# Design review: a minibinder for an Allokutzneria acyl carrier protein

The starting design is a 64-residue minibinder that rests its first two helices and their connecting loop against an acyl carrier protein from Allokutzneria.

Target: MSWGAEVDAHVVPAEAGGNSQEFDLEEVMGHLREVWSEVLGHADFDNGTNFFEVGGHSVKATSMLIKLRRRVGALLPVREVFDHPTIQGLAVLVQNRIAASGSVSGPRPGRS

Starting design: MTDEDIEIIKKELSSMLENGGDEISKSDLEDMKEFFEEYLKKNPGNPIVIKLLKIIKKVIKKKS

Structure prediction before any mutation:
């Protein structure tokens, strides 16, 4: 979890000097793949697969989001899974939620 | 979490009770229980969450 995310080449160049480390999209998708495997009981999917077409439903979606929160610290409402049922779509939403809750809530940016 | 989200979850869990489906593990249900118990601490007396927790506990008991 704390595997030196600040040294990821993708994330480090952006705001590396002055801001909290944000999870890059690939990291979030990796977490989602692990959580989906845990909840679905299989790994027969990719980043574009619809959660509800491979054994997902609202209870599993809720469990998935709870497990994801433990990994990345952000929680989506379960309806977001219905609106964005793929790992790629959810990863963007999760990344945005992490950025909003973790890195910019404090400073009214001296530059805004 | 909205009332509609909770009703969807309740409907699915109720189906598990009636049909004996193994669509979610006991461990995952226990995680959900802890999550909604924590939620209720921040929103005391929420009748929708209280009802959901009762259903979660029933499904966990069935899997015991």
């Amino acid at each position: 979890m704390s595997w030196g995310a600040e040294v990821d080449a993708h994330v480090v160049p952006a705001e590396a000097g002055g801001n909290s480390q944000e999870f890059d999209l690939e990291e979030v998708m990796g977490h989602l793949r692990e959580v989906w495997s845990e909840v679905l009981g299989h790994a027969d999917f990719d980043n574009g697969t619809n959660f509800f077409e491979v054994g997902g439903h609202s209870v599993k979606a809720t469990s998935m989001l709870i497990k994801l929160r433990r990994r990345v610290g952000a929680l989506l409402p379960v309806r977001e899974v219905f609106d964005h049922p793929t790992i790629q779509g959810l990863a963007v939403l999760v990344q945005n939620r992490i950025a909003a809750s973790g890195s910019v809530s404090g400073p009214r940016p001296g530059r805004s | 979490m909205t009332d509609e989200d909770i009703e969807i979850i309740k409907k699915e869990l109720s189906s598990m009770l009636e049909n004996g489906g193994d669509e979610i593990s006991k461990s995952d249900l226990e995680d959900m229980k802890e999550f909604f118990e924590e939620y209720l601490k921040k929103n005391p007396g929420n009748p929708i969450v209280i009802k959901l927790l009762k259903i979660i506990k029933k499904v966990i008991k069935k899997k015991s």

Binder helix 1 meets the target around H57, V59, R79 and F82. Helix 2 covers target T62, I66 and L75 and forms salt bridges with target K67 and R70. All structures and outcomes here come from comparing computed models, and none is measured.

## 1. E12->F and L13->F

In helix 1, E12 rests against target H57 and V59, and L13 also touches V59. For the double phenylalanine variant, predicted affinity declines sharply, and the starting design stays. No reliable pose emerges, so crowding by the two rings is only a possible explanation.

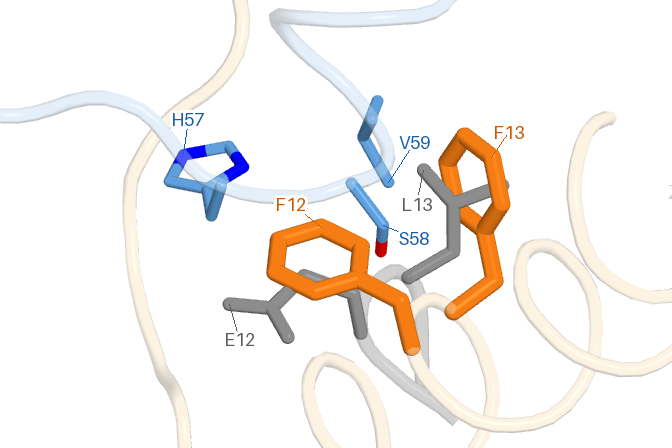
E12->F and L13->F beside target H57, S58 and V59, with old side chains gray, new ones orange and target residues blue. These views use one predicted model apiece and draw its polar contacts as dashes; only those that persist from model to model count as bonds in the text.

## 2. D28->A and K54->R

D28 in helix 2 forms a salt bridge with target K67, while K54 in helix 3 has no lasting contact. These edits may render the binder less potent, by prediction, and are dropped. A28 only grazes target S63 and K67. The lost charge pair is the likely cost, even though binder E34 gains one with target R70.

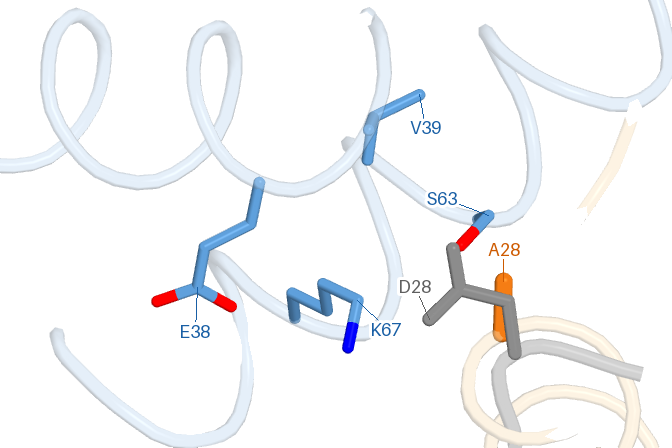
D28->A near target S63 and K67.

## 3. D28->A and D31->Y

Both helix 2 aspartates pair with target K67, and D31 also pairs with R70. Following these edits, the binder is expected to bind far less tightly, so neither is kept. Its placement becomes uncertain, plausibly because two negative charges facing a basic patch disappear together.

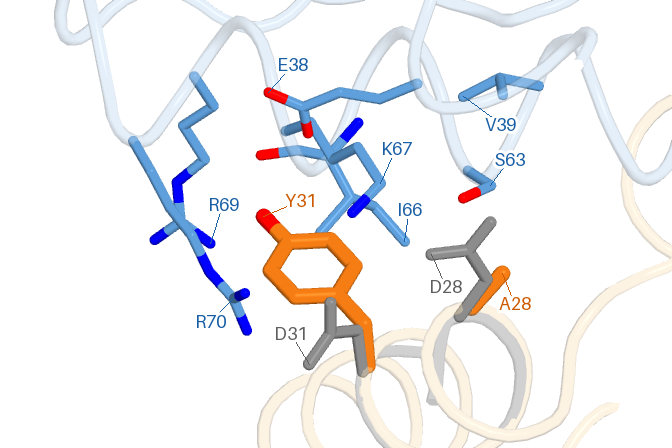
D28->A and D31->Y laid onto the earlier pose, near target S63, K67 and R70.

## 4. I8->L and E34->N

I8 in helix 1 touches target F82 and shares a backbone hydrogen bond with S58. E34 in helix 2 has no regular partner. If both edits are applied, modelled binding goes down, and they are discarded. L8 touches both target residues without the hydrogen bond, which may explain the decline, although E34->N could contribute.

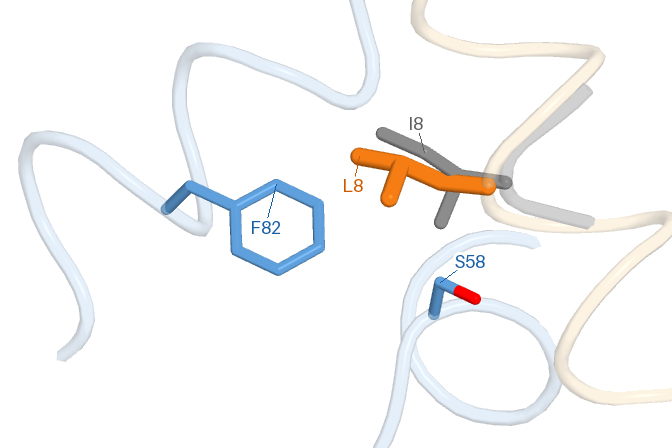
I8->L beside target S58 and F82.

## 5. K10->L and S14->E

Neither of these helix 1 residues consistently touches the target. Predicted binding after the edits is improved, making this the best design so far. L10 and E14 also stay off the interface, so contacts do not explain the gain. Both residues suit helices and might steady the fold.

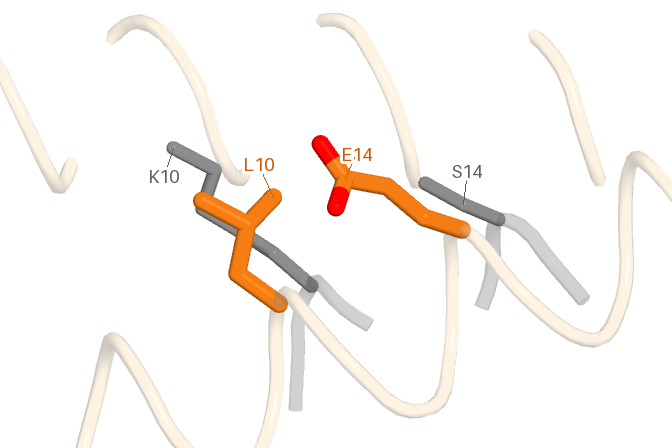
K10->L and S14->E, with no target residue near enough to draw.

## 6. F35->E and F36->M

In helix 2, F35 lies against target I66, R69 and L75, and F36 against target T62. The edits make for a much worse predicted binder and are dropped. No dependable pose is found. A likely reason is that glutamate brings charge to a largely hydrophobic patch, though the loss of the second ring may also matter.

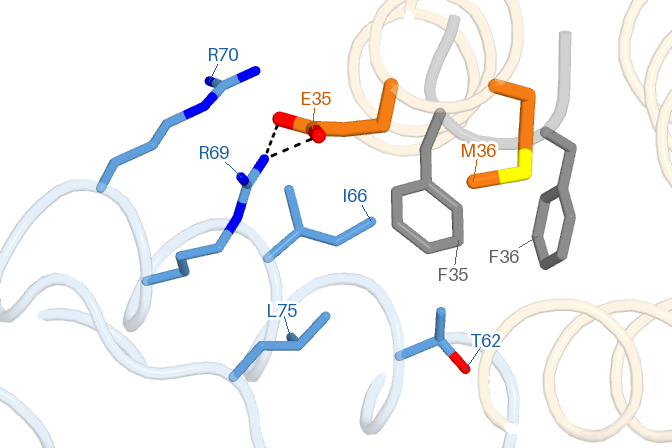
F35->E and F36->M near target T62, I66 and L75.

## 7. L13->R and D31->E

L13 touches target V59, and D31 currently pairs with target R70. For this variant, computed affinity declines, and the best design so far stands. R13 still reaches V59, and E31 bridges both target K67 and R70. Binder M16 picks up target H57, but binder E12 loses H57 and V59, a shift that may outweigh the extra salt bridge.

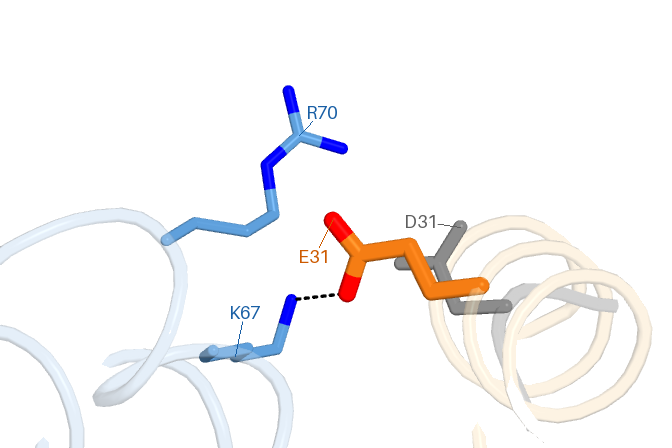
D31->E beside target K67 and R70.

## 8. I9->Q and I24->L

I9 in helix 1 sits on target T62, and I24 in the loop on target V59. The models suggest these edits render the binder far less potent, and they are set aside. The pose is too uncertain to read. Burying a polar glutamine or reshaping the loop contact could each be responsible.

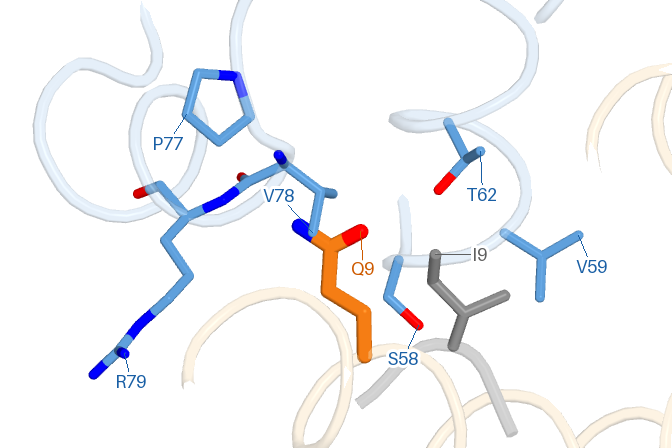
I9->Q laid onto the earlier pose, near target S58, V59 and T62.

## 9. I9->V and M32->V

I9 touches target T62, while M32 in helix 2 spans target V59, T62, S63 and I66. Following these edits, the binder is predicted to bind more tightly and becomes the best design so far. V9 merely brushes target S58, V59 and T62, V32 keeps T62 and S63, and binder F36 loses T62. Smaller hydrophobic side chains may let the helices seat better.

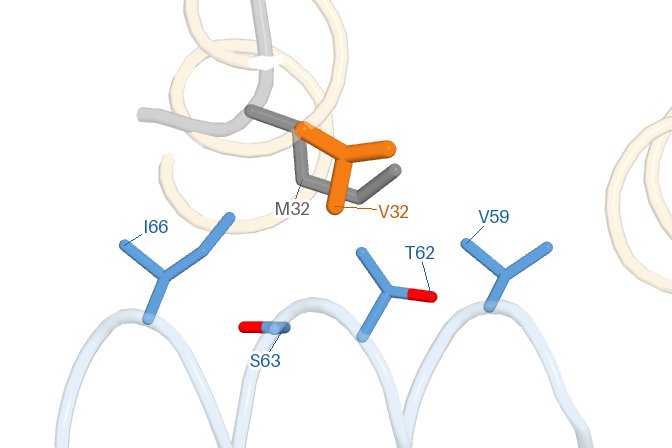
M32->V among target V59, T62, S63 and I66.

## 10. D5->A and F35->Y

D5 in helix 1 touches target V78 and forms a salt bridge with R79. F35 rests on target I66 and L75. With both edits applied, predicted binding goes up, and both carry forward.

A5 lies against target R79 and F82. Y35 keeps the ring's contacts, adds target T62 and V78, and hydrogen bonds to the V78 backbone. Binder D28 and D31 also gain contact with target S63. The hydroxyl plausibly anchors the ring, but the credit belongs to the pair of edits.

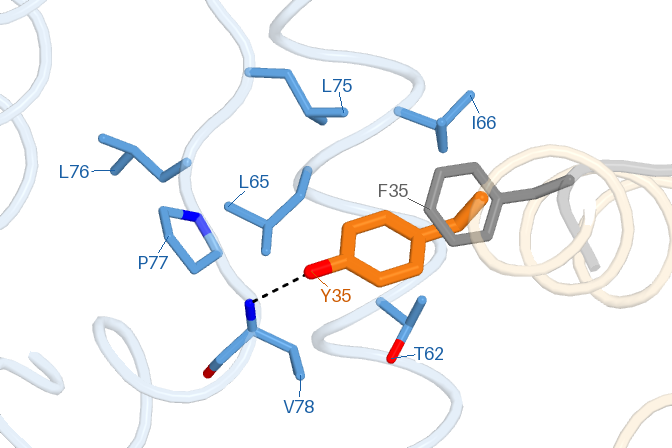
F35->Y among target T62, I66, L75 and V78.

## 11. T2->S and I8->M

T2, at the start of helix 1, grazes target R79, and I8 contacts target S58 and F82. Binding after these edits is about unchanged in the models, so they are not adopted. S2 has no stable contact, while M8 preserves both the backbone hydrogen bond and the F82 packing, which probably explains the tolerance.

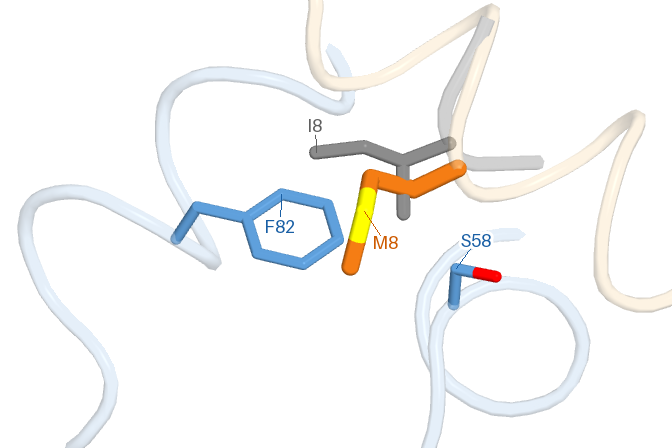
I8->M beside target S58 and F82.

## 12. M1->S and E12->Q

The binder's terminal M1 has no settled partner, and E12 lies on target H57 and V59. The edits make for an essentially unchanged predicted binder and are not kept. S1 skims target R79, and Q12 retains both contacts, suggesting that position 12 depends more on shape than charge.

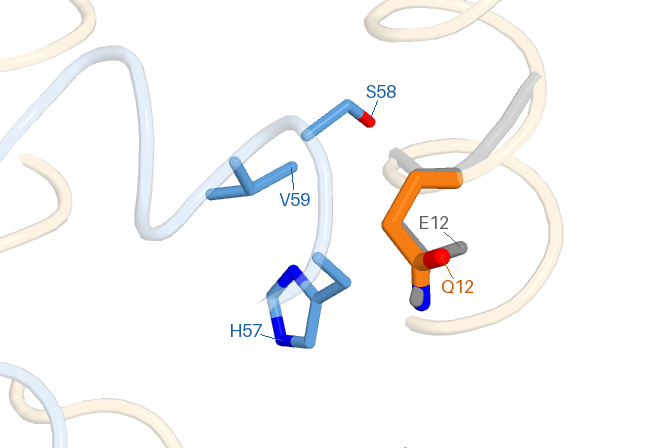
E12->Q beside target H57, S58 and V59.

## 13. D28->A and Y35->F

D28 touches target S63 and pairs with K67, while Y35 hydrogen bonds to the backbone of target V78. For this variant, predicted affinity falls steeply, and both edits are rejected. F35 keeps the ring's packing but loses the hydrogen bond, and A28 retains only a faint touch on S63. The missing polar interactions are the likely cause, in unknown proportions.

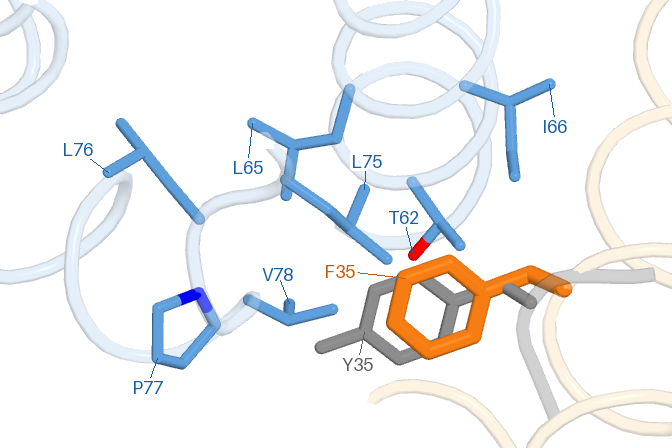
Y35->F among target T62, I66, L75 and V78.

## 14. I8->N and D28->I

I8 contacts target S58 and F82, and D28 contacts target S63 and K67. These edits may leave the binder about equally potent, by prediction, and the best design so far stays.

N8 keeps the backbone hydrogen bond but loses F82. I28 gives up the salt bridge and rests on target V39 and S63, and binder I24 leaves target V59. New contacts may compensate: binder S27 and V9 hydrogen bond to target K67 and S58 respectively, and binder D31 leans on K67.

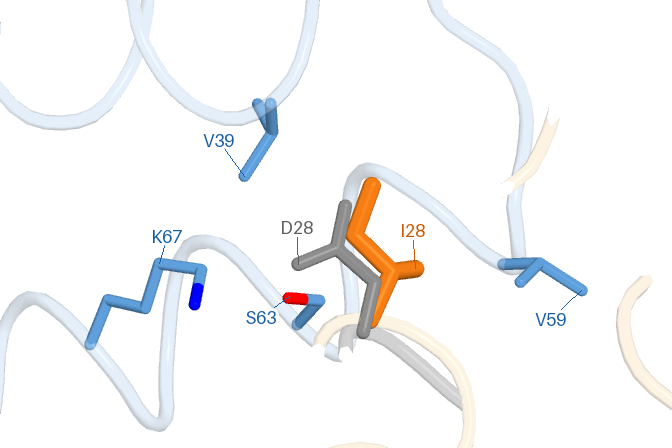
D28->I near target V39, V59, S63 and K67.

## 15. D28->H and E38->I

In helix 2, binder D28 and E38 form salt bridges with target K67 and R69 respectively. Following these edits, the binder is expected to bind less tightly, and neither is retained. H28 touches target V39, K60 and S63, and I38 touches target L75. This packing apparently fails to repay the lost charge pairs.

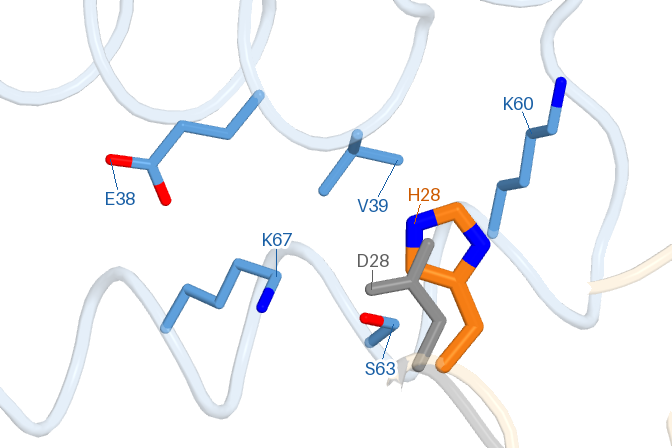
D28->H near target V39, K60, S63 and K67, with the old binder laid onto the new pose.

## 16. M1->S and E23->D

M1 has no persistent contact, and E23 in the loop only skims target K60. If both edits are applied, computed binding goes up, and both are kept. S1 grazes target R79, while D23 hydrogen bonds to target H57 and forms a salt bridge with K60. The shorter acid probably places its charge better, although it is never tested alone.

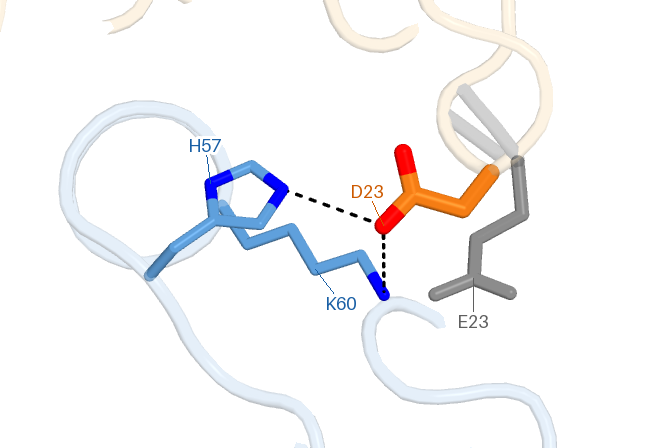
E23->D beside target H57 and K60.

## The best design and what the target wants

Design 16 is the best overall, with a confidently modelled interface and far better predicted binding than the start. It carries M1->S, D5->A, I9->V, K10->L, S14->E, E23->D, M32->V and F35->Y.

Final design: STDEAIEIVLKELESMLENGGDDISKSDLEDVKEYFEEYLKKNPGNPIVIKLLKIIKKVIKKKS

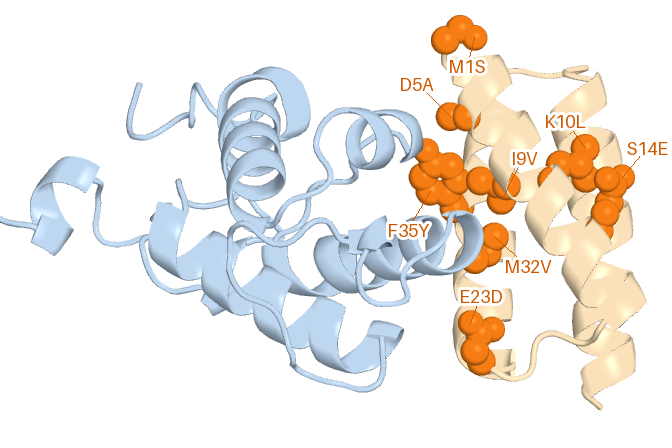
The final complex, with the target pale blue, the binder pale orange and side chains that differ from the start as orange spheres.

The predictions favor a compact hydrophobic center over target S58, V59, T62 and S63, with valines at binder positions 9 and 32 and aliphatic side chains at 13 and 24. They favor tyrosine at 35, covering target I66 and L75 and bonding to the V78 backbone, together with alanine at 5.

Around this center they favor acids: binder D23 facing target H57 and K60, binder D28 and D31 facing the K67 and R70 patch, and binder E38 facing R69. Binder position 12 tolerates glutamine, and position 8 tolerates replacements that preserve the hydrogen bond to target S58.

Because the edits come in pairs, the warnings are tentative. The predictions disfavor rings at both 12 and 13, a polar residue at 9, charge at 35, and removal of the helix 2 acids, although isoleucine at 28 is tolerated in a design where other binder residues engage target K67.